Target, an M20/M25/M40 family metallo-hydrolase from Phycisphaerae: MKYLREVCAIPTAPFLEGRVVEYVRRFVARHRALRMSADRHGNLLIVLPGQQGSRGRWVFVAHMDHPGMHARRMIGRNVVEAEFRGYVLAEYLAGAPVRFFDGKREIAGRVLRVTAVESNGRASLLLAKVRDEVPPASLGMLDFPEACERNGLFMSRACDDLAGVATCLAMLDRLCADPPRATIAVLLTRAEEGGLVGAMAAAVRPSLLRRTDRIISLEASSVQPYAPLGGGPIIRVGDRLSIFNSALTCFLTEQAEALKTRRHGFRYQRALMPGGVCEATVFDAYGFQAAAMCLALGNYHNMDTTHRRAGAEYVNAADWRHLVDLCEAVARNAHAYTGNHRNLRRQLESRYNRLKENLTLYPIPLPAGACRRRV

Starting design, a 63-residue minibinder: HKLTEGEVFDKFFDYADDILDQGYIPDEDDLDKFYKKYGLGDDPRDAELYLTHKDYIKILKNQ

The site on the target is made of strands carrying Ile75, Val79, Gly95, Arg110 to Arg113, Leu127 and Lys129, together with a loop from Gly76 to Asn78. The binder meets it with its first and third helices. All structures and binding changes here come from computation, with nothing measured in the lab.

What does L51F/D55R, in the binder's third helix, do to the starting design?

Prediction: Binding is greatly reduced. Leu51 rests against the target's Arg113 and Asp55 forms a salt bridge with it, whereas the variant has no reliable pose. Arg55 would put one positive charge beside another, a likely cause, though the bulkier Phe51 may share the blame.

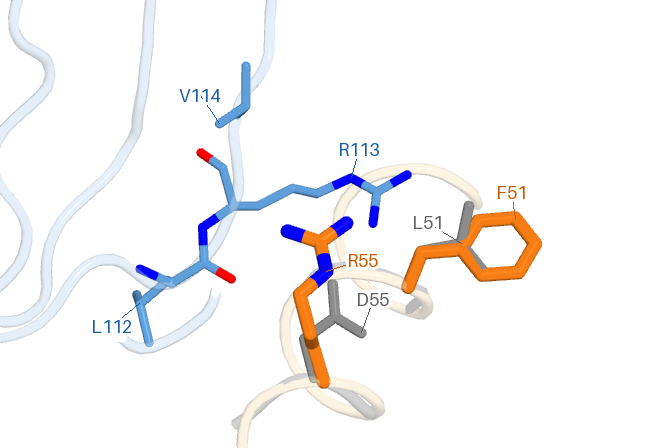
L51F/D55R overlaid on the earlier pose near target Leu112, Arg113 and Val114, with old side chains gray, new ones orange and target residues blue. The close-ups each come from a single predicted structure, whose polar contacts are dashed; the description keeps to bonds found in a majority of the models.

How does D10M/D14N fare in the first helix?

Prediction: Binding is sharply reduced, and the binder cannot be placed with confidence. Both aspartates form salt bridges with the target's Arg77, and Asp10 also hydrogen-bonds to its backbone and lies against Gly76. Removing both charges probably releases this loop, but the step does not separate the two mutations.

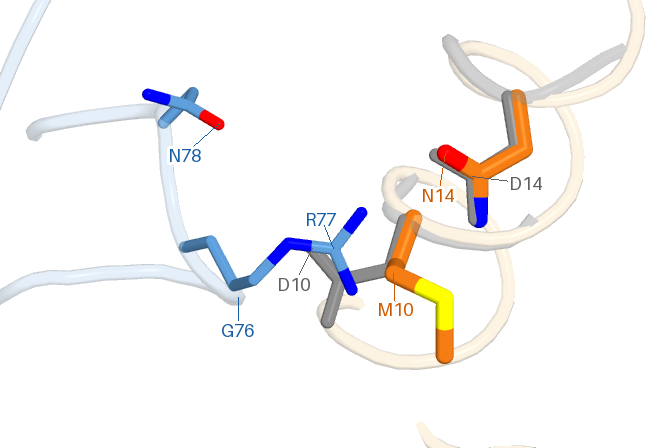
D10M/D14N overlaid on the earlier pose, beside target Gly76, Arg77 and Asn78.

What happens with F9E, in the same helix?

Prediction: There is a large reduction in binding. The binder's Phe9 sits on a hydrophobic patch formed by the target's Ile75, Val79 and Leu127. With glutamate no dependable pose emerges, presumably because burying a charge among nonpolar side chains is costly.

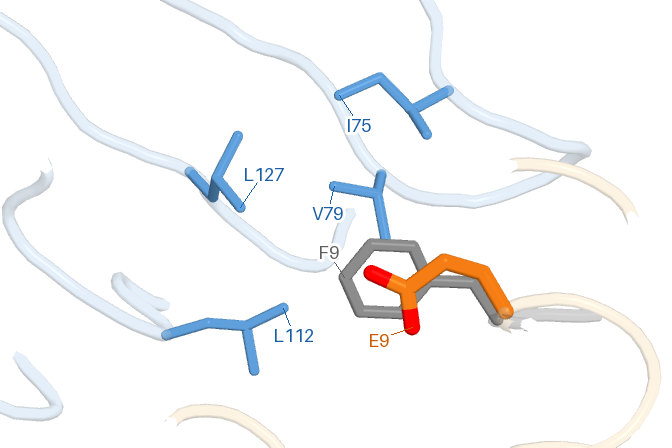
F9E on the earlier pose, with target Ile75, Val79, Leu112 and Leu127.

And D10W/Y56E, which alters both helices?

Prediction: Binding is much reduced, leaving the pose uncertain. Tryptophan cannot reproduce Asp10's salt bridge to the target's Arg77. Glutamate lacks the ring that Tyr56 lays against the target's Leu112 and Lys129. Either loss could account for the result.

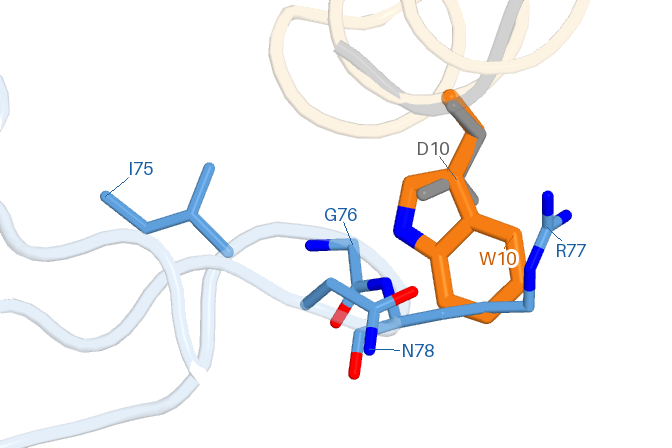
D10W on the earlier pose, near target Ile75, Gly76, Arg77 and Asn78.

What comes of exchanging two aromatic residues with F9V/Y56Q?

Prediction: Binding is heavily reduced, and no trustworthy pose remains. Valine is hydrophobic but may be too short to cover the target's Ile75, Val79 and Leu127 as Phe9 does. Glutamine offers the target's Leu112 less nonpolar surface than Tyr56. Their separate effects are unknown.

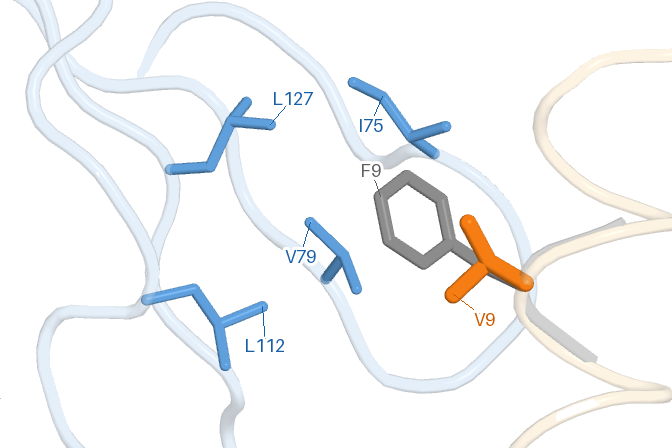
F9V overlaid on the earlier pose, with target Ile75, Val79, Leu112 and Leu127.

How does the first helix respond to F13Q?

Prediction: This mutation alone reduces binding by a wide margin. The binder's Phe13 presses against the target's Val79 and Lys129, while the glutamine variant has no settled position. Lysine has a long hydrocarbon stem, so this spot probably suits a flat nonpolar ring better than an amide.

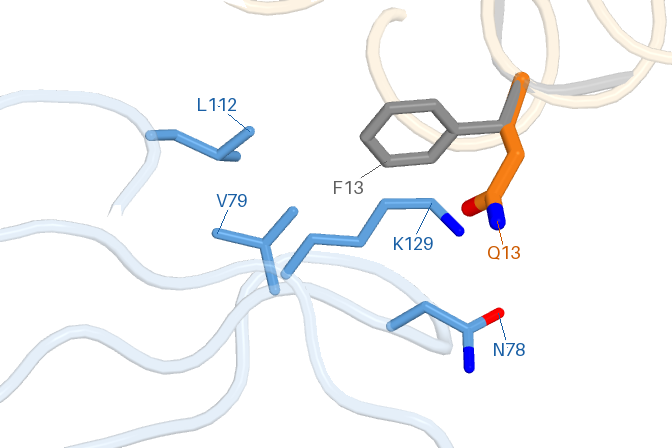
F13Q on the earlier pose, facing target Asn78, Val79, Leu112 and Lys129.

What is the effect of F13N/E48D?

Prediction: Binding is strongly reduced, with no reliable pose. Asparagine, like glutamine, gives up Phe13's ring against the target's Val79 and Lys129, which may be explanation enough. Aspartate keeps the charge that Glu48 pairs with the target's Arg113, but whether the shorter side chain can reach remains open.

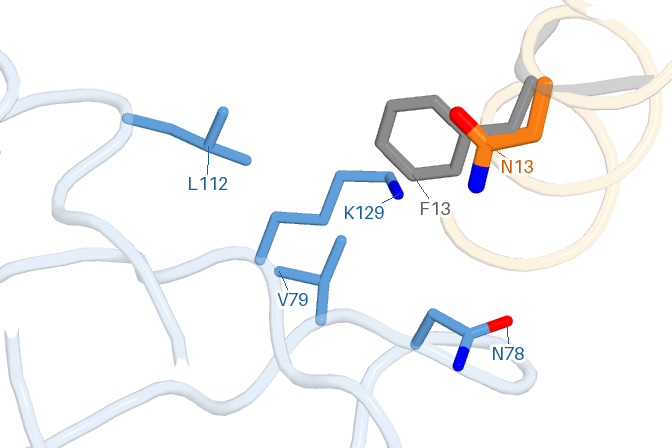
F13N on the earlier pose, beside target Asn78, Val79, Leu112 and Lys129.

What about Y56F, which removes just a hydroxyl group?

Prediction: Binding is greatly reduced, and the binder's placement becomes uncertain. Tyr56 lies against the target's Leu112 and Lys129, contacts that phenylalanine might be expected to keep. The hydroxyl seems to matter, but the contacts do not show why.

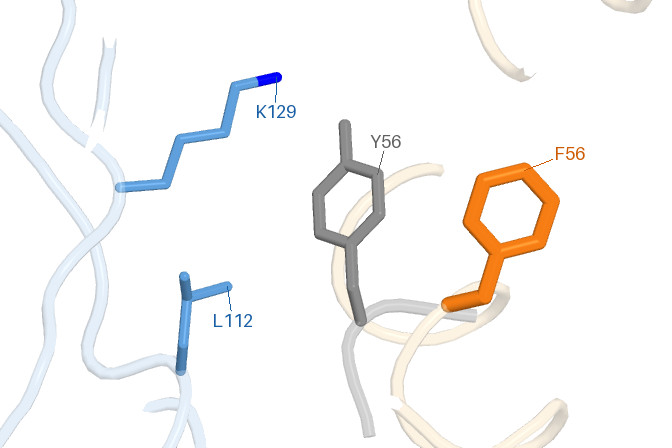
Close-up of Y56F with target Leu112 and Lys129.

How does L51Q affect the third helix?

Prediction: Binding is essentially unchanged. The binder's Gln51 rests against the target's Arg113 as leucine does, suggesting that this contact does not require a strictly nonpolar side chain. The starting design remains the running best.

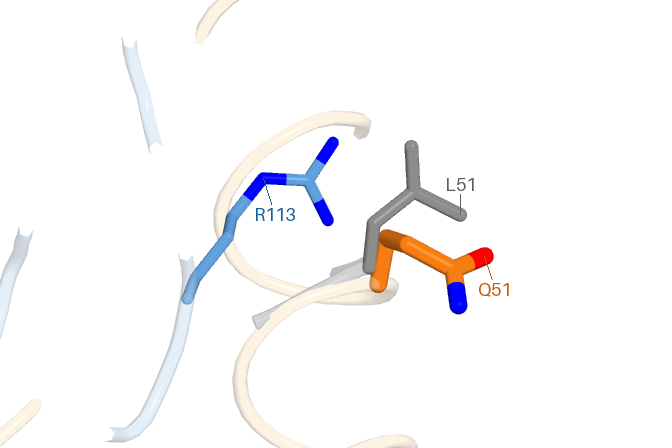
Close-up of L51Q with target Arg113.

What follows from D55N, one turn further along?

Prediction: Binding is improved, and this variant becomes the running best. Asp55's salt bridge with the target's Arg113 gives way to a hydrogen bond from Asn55 to the backbone of the target's Leu112. Elsewhere, the binder's Phe9 loses contact with the target's Leu127.

An amide can donate a hydrogen bond, which a charged carboxylate cannot. That may be worth more here than the salt bridge, especially as the binder's Glu48 still pairs with Arg113.

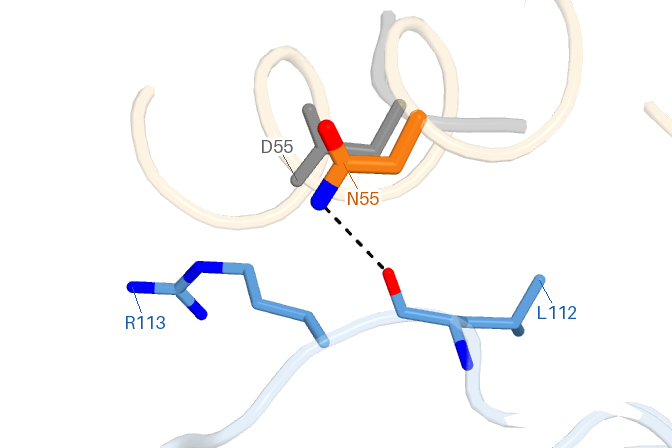
Close-up of D55N with target Leu112 and Arg113.

What does Y24R/L51I do on top of D55N?

Prediction: The pair improves binding and is carried forward. In the running best, Leu51 only grazes the target's Arg113. Ile51 settles against it, and the binder's Glu48 gains a backbone hydrogen bond with the same arginine.

Binder position 24 is in a loop and has no lasting target contact as tyrosine or arginine. A closer fit from the branched isoleucine is therefore plausible, although neither mutation is tried alone.

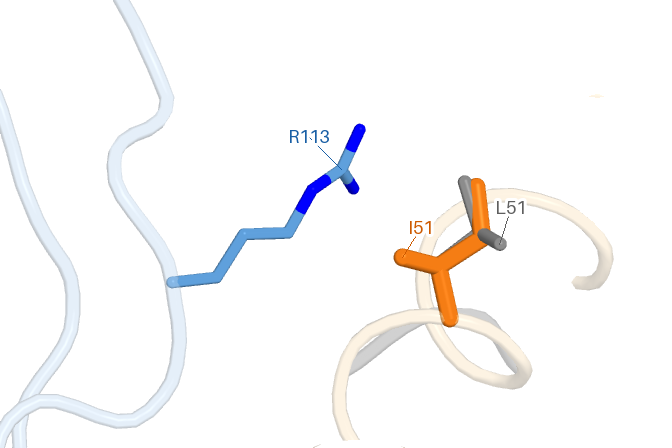
Close-up of L51I with target Arg113.

How does the running best respond to Y50R/H53L, in the third helix?

Prediction: Binding is improved, so both mutations are kept. Neither position touches the target consistently before or after, and the binder's Glu5 largely withdraws from the target's Ile75. The contacts do not explain the gain. An effect on the binder's own fold is possible.

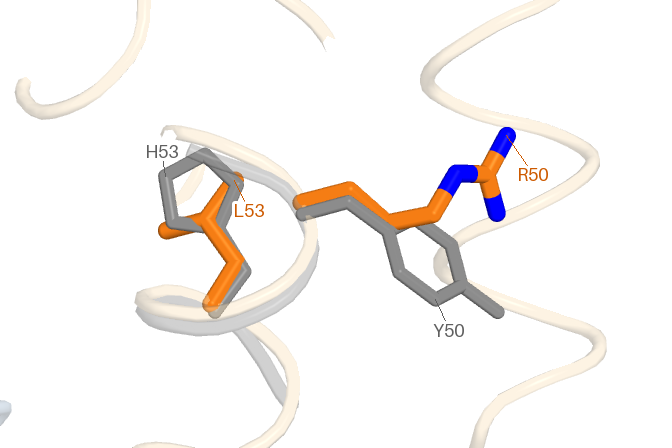
Close-up of Y50R/H53L, with no target residue near enough to be drawn.

What does reversing a charge with E5R do in the first helix?

Prediction: Binding is sharply reduced compared with the running best. Glu5 only brushes the target's Ile75. Arg5 makes fuller contact with it but comes close to the target's Arg73, and the backbone hydrogen bond between the binder's Glu48 and the target's Arg113 disappears. Repulsion between Arg5 and Arg73 probably outweighs the extra packing.

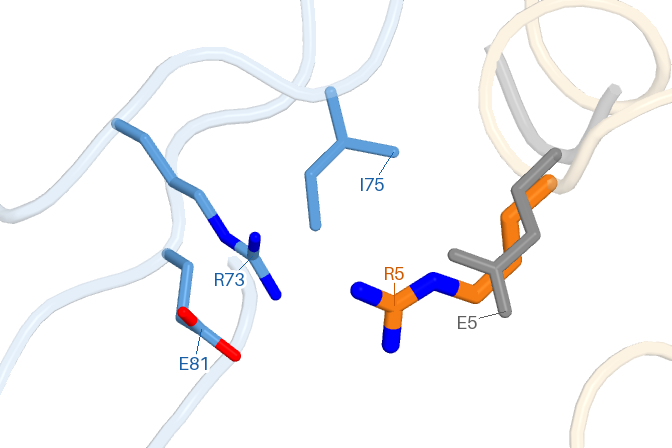
Close-up of E5R with target Arg73, Ile75 and Glu81.

And F9K/F13M, at neighboring turns of that helix?

Prediction: The step brings a large reduction in binding and no dependable pose. In the running best, Phe9 covers the target's Ile75 and Val79, and Phe13 covers its Asn78, Val79 and Lys129. Lysine brings a charge to a hydrophobic patch, while methionine replaces a rigid ring with a flexible chain. Either or both could be responsible.

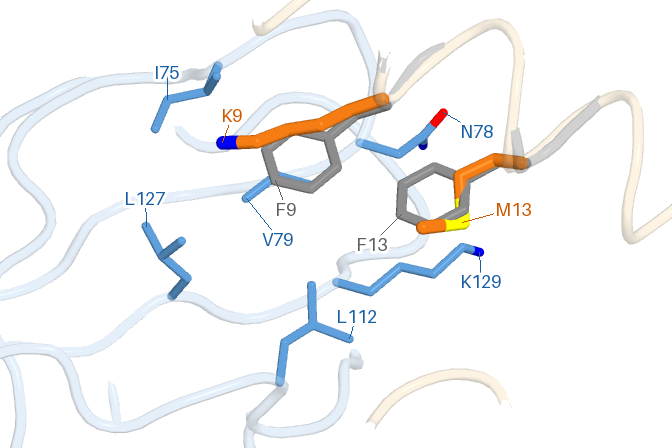
F9K/F13M overlaid on the earlier pose, with target Ile75, Asn78, Val79, Leu112, Leu127 and Lys129.

The best design overall carries Y24R/Y50R/L51I/H53L/D55N. Its predicted binding is greatly improved over the start, and its interface is modelled with confidence.

Final design: HKLTEGEVFDKFFDYADDILDQGRIPDEDDLDKFYKKYGLGDDPRDAELRITLKNYIKILKNQ

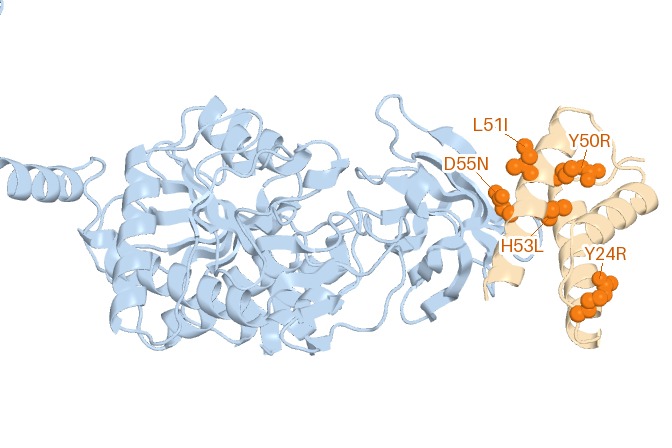
The whole final complex, with the target pale blue, the binder pale orange and side chains that differ from the start as orange spheres.

So what does this target want from a binder?

In the first helix, the predictions favor Phe9 and Phe13 over the target's surface around Ile75, Val79 and Lys129. They also favor keeping the acidic pair Asp10 and Asp14 at the target's Arg77, though neither is changed alone.

In the third helix, they favor tyrosine at 56, against the target's Leu112 and Lys129, and a neutral amide at 55 that hydrogen-bonds to the Leu112 backbone. Glu48 pairs with the target's Arg113, while position 51 beside it accepts leucine, glutamine or isoleucine. Thr52 and Ile59 add packing around Leu112 but are untested.

The predictions argue against polar or charged replacements for the two phenylalanines, and against even phenylalanine at 56. They also discourage positive charge facing the target's arginines, clearly at binder position 5 and probably at 55.